Mutating a nanobody against the sulfur carrier subunit of molybdopterin synthase

This site on the molybdopterin synthase sulfur carrier subunit posed a mixed chemical problem: exposed aromatic and aliphatic side chains lay among charges of both signs, so a binder had to cover nonpolar surface without leaving buried polar groups unpaired.

Target sequence: MPKVTVRYWAAAKAAAGVAEEPFDAATLAEALDAVRERHPGELTRVLRRCSFLIDGDPVGTRGHETVRLADGGTVEVLPPFAGG

Starting nanobody sequence: EVQLVESGGGLVQPGGSLTLSCAASGFLSDYNIVAWYRQAPGKKRELVAGVFGQTDLQYMDSVKGRFTISRDNAKNSVYLQMNSLRAEDTAVYYCAAIKIVGPIVVAVYWGQGTLVTVSS

Computed backbone of the complex, before any changes:
Amino acid sequence: MPKVTVRYWAAAKAAAGVAEEPFDAATLAEALDAVRERHPGELTRVLRRCSFLIDGDPVGTRGHETVRLADGGTVEVLPPFAGG
Amino acid sequence: EVQLVESGGGLVQPGGSLTLSCAASGFLSDYNIVAWYRQAPGKKRELVAGVFGQTDLQYMDSVKGRFTISRDNAKNSVYLQMNSLRAEDTAVYYCAAIKIVGPIVVAVYWGQGTLVTVSS
Repeated sequence: MPKVTVRYWAAAKAAAGVAEEPFDAATLAEALDAVRERHPGELTRVLRRCSFLIDGDPVGTRGHETVRLADGGTVEVLPPFAGG
Repeated sequence: EVQLVESGGGLVQPGGSLTLSCAASGFLSDYNIVAWYRQAPGKKRELVAGVFGQTDLQYMDSVKGRFTISRDNAKNSVYLQMNSLRAEDTAVYYCAAIKIVGPIVVAVYWGQGTLVTVSS
């Protein structure tokens, strides 16, 4: 099982209460499921509106279950930019 | 789009300091995130430090307290002050500008990278 770091920005960081934390996950979907399980409150709500970078690369419109994670990799959680 | 040019990399002894600079050809204020990433040999590229909006700072845990990111919109530049450097900080450091529209990252622009080597 790949060991990955999830890093939270801005509103996601505030909701998580930490800047980053480790998870074991093979796909983005698995990582996000684990994040929701650990943080069932506000972070789970914030995640609905977030975008993601995998090792600095955008996920785009790919299904999260198809996005493979590497051991030592990172997932960055980016909340939407407030318009204005 | 923006072109980013990093400078300031070099060879430094453990415990030393370096300042990295990133000059942009377009307005950095148009981008939601401006950040420094690094990639060490055999490792994945990772965030080092970043600015969300104008003032919301992010640091990876291993550099917190040692590195400082700053952005200067008047000079259209972003800087990374690196203090108390360690061998594990050896990497190519990349400047990045990230544009987000709603829940979507619409663009990520990268510089060419600048090599930092920490070795005695």

All structures and changes in binding described here were computed, not measured. Residues are numbered sequentially along each chain, not by an antibody scheme. Every mutation was in the binder, and each trial was compared with the running best, initially the starting nanobody.

(1) Ile33→Phe/Gly50→Glu/Phe52→Leu changed three residues around target Trp9. Ile33 in CDR1 also contacted target Leu78; in CDR2, Gly50 only grazed Trp9, while Phe52 also covered target Ala10, Pro79 and Phe81. The complex was predicted to be far less stable. No reliable pose emerged to show which mutation was responsible.

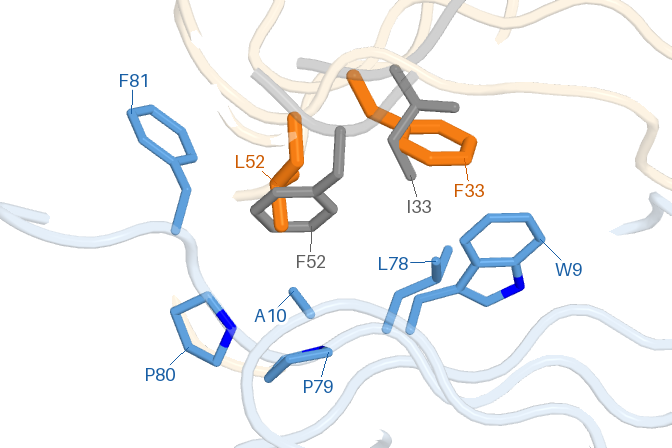
Phe52→Leu and Ile33→Phe near target Trp9, Leu78 and Phe81, with old side chains gray, new ones orange and target residues blue. Each close-up shows one of several predicted models, with close polar atoms joined by dashes; only those that persist from model to model count as bonds in the text.

(2) Pro103→Arg replaced a CDR3 residue that brushed target Arg49, Cys50 and Ser51. According to the model, binding was essentially unaffected. The arginine hydrogen-bonded to the target Arg48 backbone and lay against Arg49, where like charge may have offset the gain.

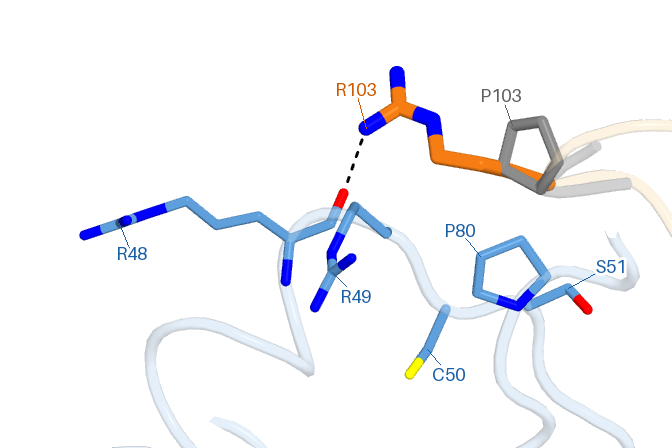
Pro103→Arg near target Arg48, Arg49 and Ser51.

(3) Asp56→Glu/Gln58→Asp/Ile100→Trp altered two CDR2 partners of target Lys13 and a CDR3 contact with target Leu78. Weaker binding was computed. Asp58 paired with Lys13 and Trp100 spread over target Ser51, Leu78 and Pro79, but position 56 lost its salt bridge. The pose shifted, separating binder Arg45 from target Asp55 and Asp57, which probably contributed.

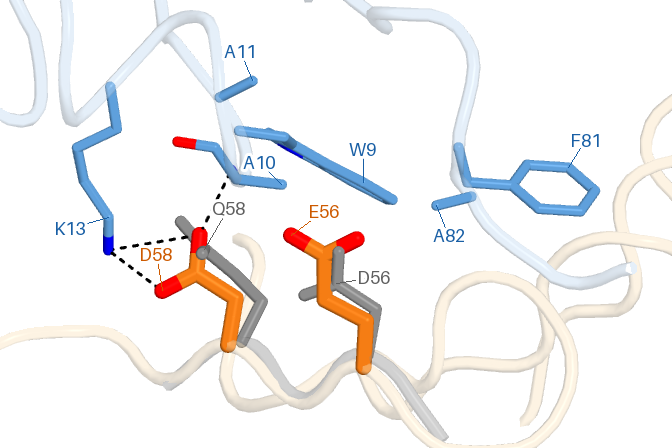
Gln58→Asp and Asp56→Glu near target Ala10 and Lys13, with the old binder superposed on the new pose.

(4) Phe52→Asp exchanged the ring resting on target Trp9, Ala10, Pro79 and Phe81 for a carboxylate. The binder was expected to hold the target less tightly. Of those partners, Asp52 kept only Phe81, suggesting that a short, charged side chain suited this hydrophobic patch poorly.

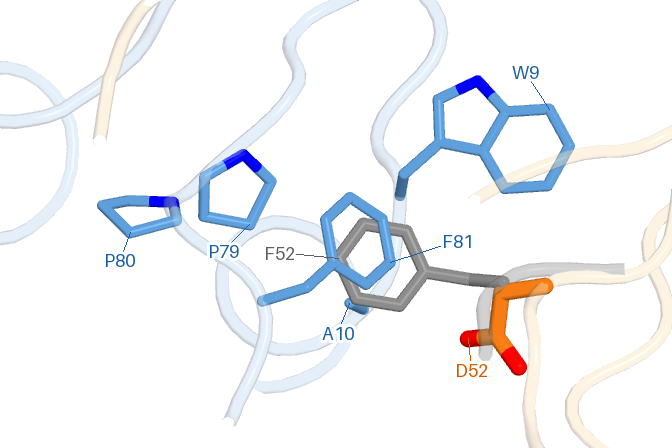
Phe52→Asp near target Trp9, Pro79 and Phe81.

(5) Gly50→His/Gln58→Tyr/Val105→Leu changed the glycine beside target Trp9, the glutamine bonded to target Lys13 and the Tyr8 backbone, and a CDR3 valine on target Leu53 and Pro58. Predicted binding went down. His50 met Trp9 and Tyr58 bonded to target Arg7 and Glu20, but Leu105 merely grazed target Ser51. The contacts lost apparently outweighed those gained.

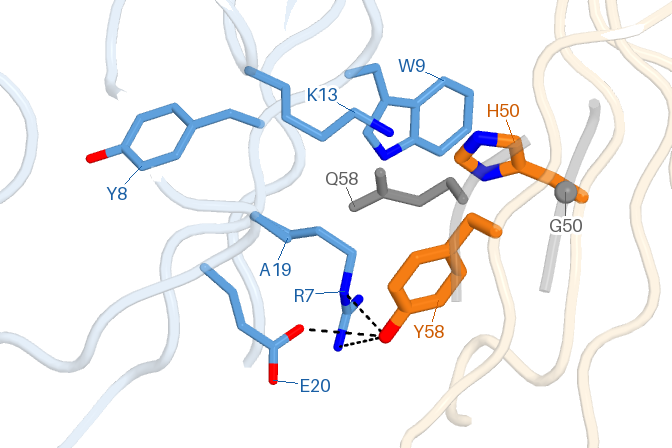
Gln58→Tyr and Gly50→His near target Arg7, Trp9 and Glu20.

(6) Asn32→Ile/Phe52→Val/Gly102→Phe altered three neighbours of target Phe81, one from each CDR, the glycine touching it only lightly. The modelled complex became less stable. Ile32 retained Phe81, Phe102 found no lasting partner, and Val52 kept target Trp9 and Phe81 but lost Ala10 and Pro79. Reduced coverage at position 52 was one plausible cause.

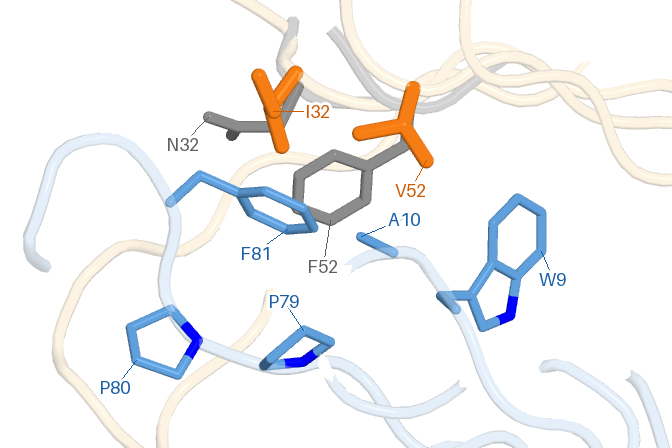
Phe52→Val and Asn32→Ile near target Trp9 and Phe81.

(7) Tyr59→Leu replaced a CDR2 residue with no persistent target contact. In the model, it increased binding, and the variant became the running best. Leu59 likewise made no lasting contact, although neighbouring Gln58 traded its hydrogen bond to target Lys13 for one to the Ala19 backbone. The contacts did not clearly explain the gain, which was presumably indirect.

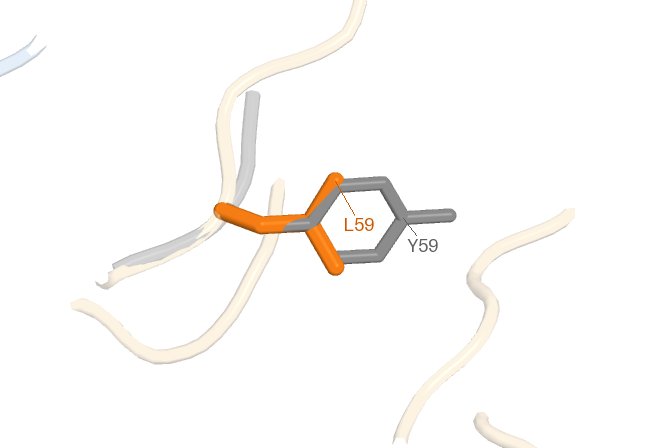
Tyr59→Leu, with no target residue near enough to draw.

(8) Phe52→Met/Ile100→Arg/Pro103→Leu changed the ring on the target's Trp9–Phe81 patch, the isoleucine on target Leu78 and the proline near target Arg49. Much weaker binding was computed. Met52 contacted Trp9 and Leu78, Arg100 bonded to the target Pro79 backbone, and Leu103 met target Pro80. Losing the ring and bringing charge beside nonpolar surface may both have hurt.

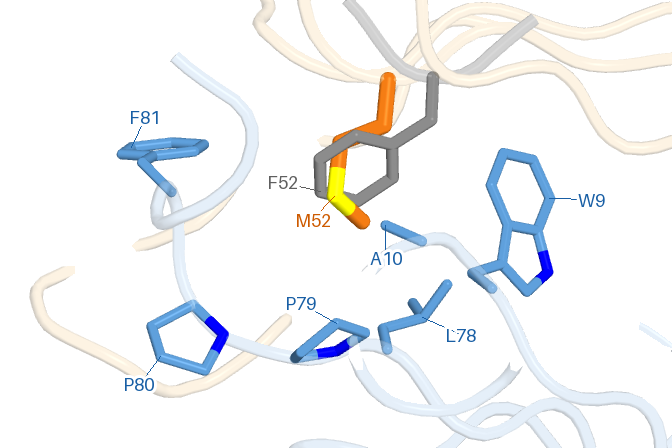
Phe52→Met near target Trp9, Leu78 and Phe81.

(9) Asn32→Ile/Asp56→Ala/Gly102→Ile altered two residues beside target Phe81 and the aspartate that touched target Ala10 and paired with Lys13. The variant was expected to bind less tightly. None of the new residues held a contact, and the pose moved, breaking the salt bridge from binder Arg45 to target Asp57. The loss of both ion pairs probably mattered.

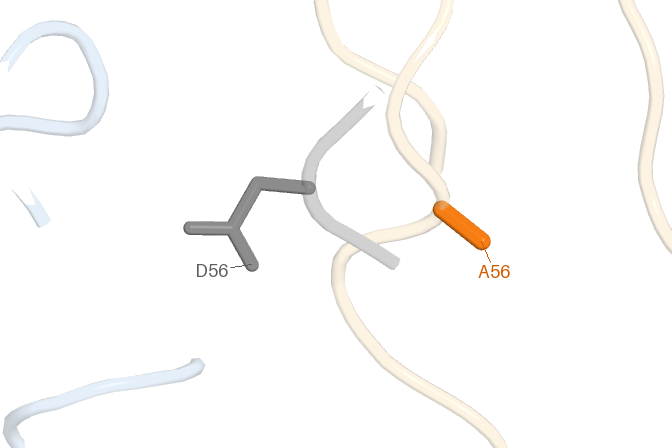
Asp56→Ala, with the old binder superposed on the new pose and no target residue near enough to draw.

(10) Gln58→Asp replaced an amide that lay on target Trp9 and bonded to the Tyr8 and Ala19 backbones. Predicted binding went up, and the mutation was carried forward. Asp58 stayed on Trp9, bonded to the target Ala10 backbone and formed a salt bridge with target Lys13. This pairing, with another between binder Glu46 and target Arg7, apparently outweighed the contacts that binder Tyr37 lost with target Glu76. In trial 3, its companion mutations or the different background may have masked the benefit.

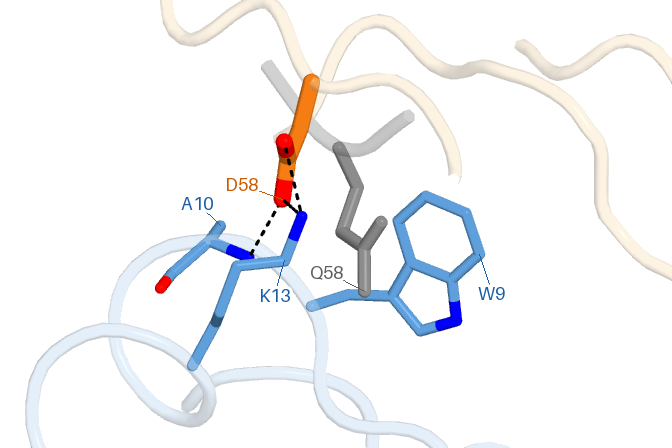
Gln58→Asp near target Trp9, Ala10 and Lys13, with the old binder superposed on the new pose.

(11) Asp58→Asn/Ile100→Met/Pro103→Arg changed residues then engaging target Lys13, Phe81 and Arg49, respectively. The complex was predicted to be more stable, and all three mutations entered the running best. Asn58 lay on target Trp9 and bonded to Arg7 and the Tyr8 backbone, while Met100 covered target Leu78. Arg103 lay against target Arg49 and Pro80, bonding to the Arg48 backbone and, through its own backbone, to Ser51. Binder Tyr37 also regained target Glu76. The wider hydrogen-bond network plausibly helped, but no single mutation could be credited.

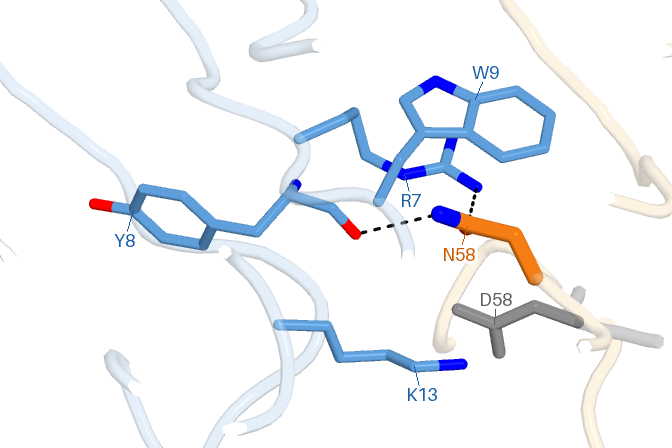
Asp58→Asn near target Arg7, Tyr8 and Trp9, with the old binder superposed on the new pose.

(12) Leu59→Tyr/Gly102→Ser/Val108→Thr altered a leucine grazing target Arg7 and Ala19, a glycine bonded backbone to backbone with target Phe81, and a CDR3 valine on target Pro58. According to the model, binding decreased sharply. The Tyr59 backbone bonded to Arg7 and Thr108 to the target Gly56 backbone, but Ser102 lost Phe81 and binder Arg103 left target Arg49. Disturbed seating of CDR3 was one possible cause.

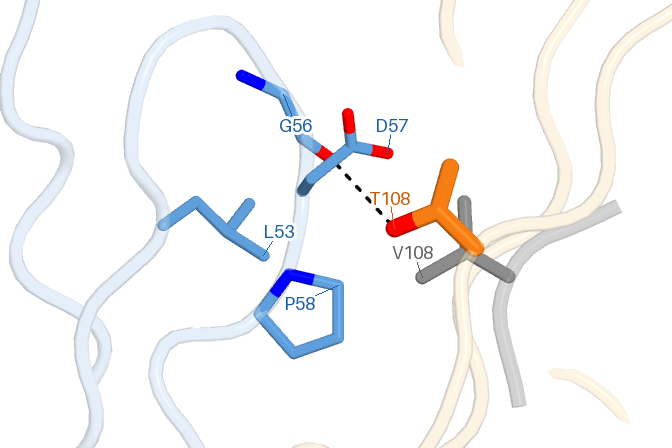
Val108→Thr near target Gly56 and Pro58.

(13) Gly102→Arg added a long side chain at the backbone contact with target Phe81. Computed binding was practically unaltered, and the running best kept glycine. Arg102 preserved the hydrogen bond, suggesting that this main-chain contact did not require a small residue.

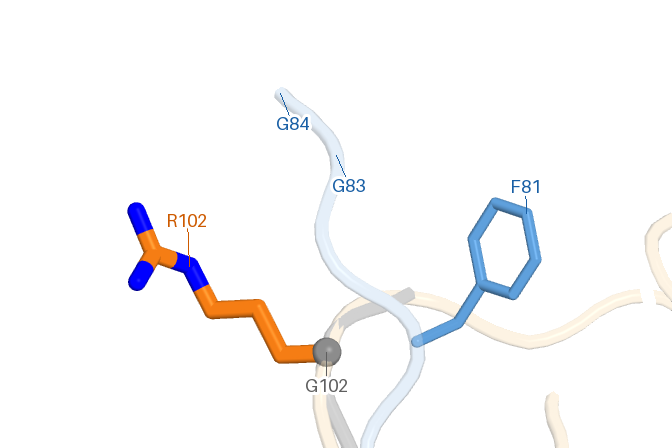
Gly102→Arg near target Phe81, Gly83 and Gly84.

(14) Phe52→Leu/Leu59→Tyr/Val108→Trp changed the ring on the target's hydrophobic patch, the leucine near target Arg7 and the valine on target Pro58. The binder was expected to hold far less tightly. Trp108 retained Pro58 and Tyr59 only skimmed Arg7, while Leu52 kept target Trp9 and Phe81 but lost Ala10 and Pro79. Thinner packing and the reversal of trial 7 may both have contributed.

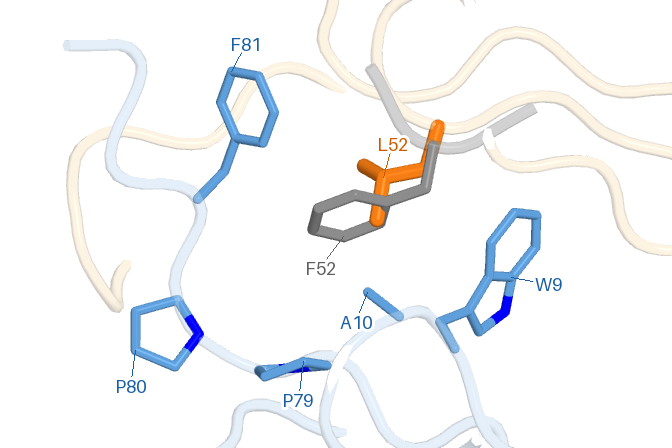
Phe52→Leu near target Trp9, Ala10, Pro79 and Phe81.

(15) Asn32→Trp enlarged a CDR1 residue resting on target Phe81. Predicted binding fell steeply. Trp32 found no stable partner, and the pose shifted, drawing framework Tyr37 off target Gly56 and framework Lys44 off target Asp55 and Gly73. The indole was probably too bulky for the previous arrangement.

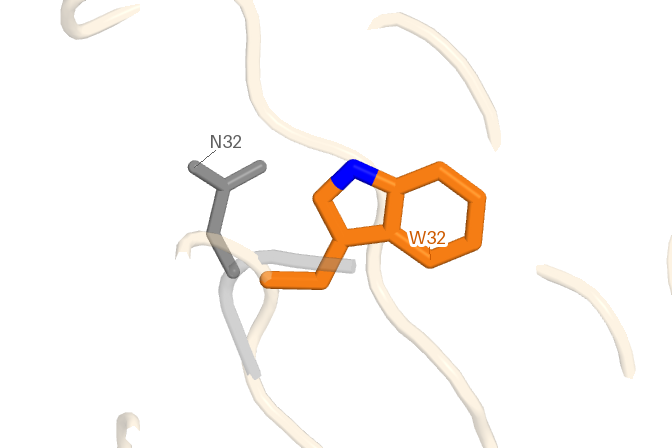
Asn32→Trp, with the old binder superposed on the new pose and no target residue near enough to draw.

(16) Gly50→Val/Phe52→Leu/Gly53→Tyr replaced the CDR2 ring on target Trp9 and Phe81, along with two glycines that each grazed one of those residues. A far less stable complex was predicted. The binder could not be placed with confidence, so crowding at the patch remained only a conjecture.

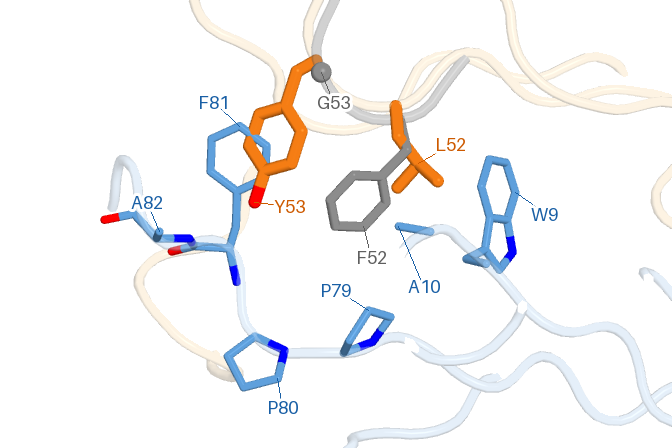
Phe52→Leu and Gly53→Tyr near target Trp9 and Phe81, with the variant superposed on the earlier design's pose.

(17) Ile33→Thr/Gly50→Asp/Arg103→Asn changed two neighbours of target Trp9 and the arginine engaging target Arg48, Arg49, Ser51 and Pro80. In the model, binding decreased greatly. No dependable pose was available to explain this, although added polarity beside Trp9 may have been costly.

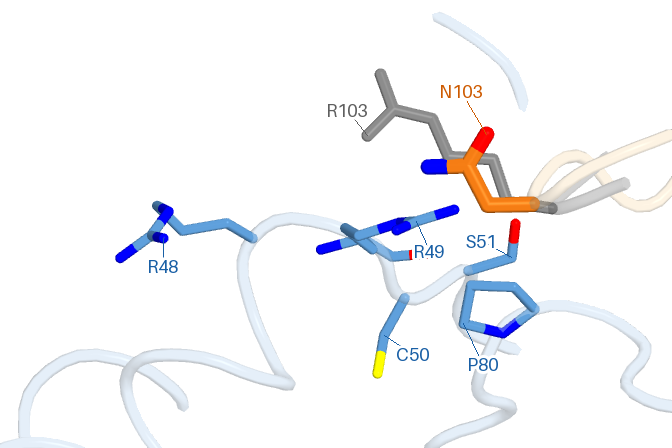
Arg103→Asn near target Arg48, Arg49, Ser51 and Pro80.

The best design overall came from trial 11. It carried Gln58→Asn/Tyr59→Leu/Ile100→Met/Pro103→Arg and was predicted to bind far better than the starting nanobody, with a confidently modelled interface.

Final sequence: EVQLVESGGGLVQPGGSLTLSCAASGFLSDYNIVAWYRQAPGKKRELVAGVFGQTDLNLMDSVKGRFTISRDNAKNSVYLQMNSLRAEDTAVYYCAAIKMVGRIVVAVYWGQGTLVTVSS

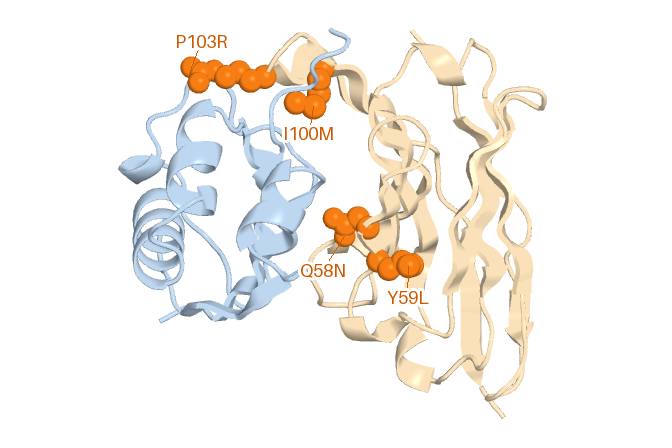
The final complex, with the target pale blue, the binder pale orange and side chains that differ from the start as orange spheres.

The predictions favored hydrophobic cover for target Trp9, Leu78, Pro79 and Phe81, supplied by phenylalanine at binder position 52 and nonpolar side chains at 33 and 100. Around this core they favored polar partners: binder Asp56 for target Lys13, a short aspartate or asparagine at 58, and a backbone hydrogen bond from 102 to target Phe81. Leucine was preferred to tyrosine at 59, while Arg103, neutral in effect alone, belonged to the best combination. The binder's framework also carried the interface, with Tyr37 on target Glu76, Arg45 on target Asp55 and Asp57, and Leu47 on target Arg7 and Trp9; CDR3 Val105 and Val108 covered target Pro58.

The clearest substitutions to avoid, by these predictions, were aspartate at 52 and tryptophan at 32. Every other replacement of Phe52, and every replacement of Ile33, Gly50 or Asp56, also accompanied weaker predicted binding, although these were tested only in combination.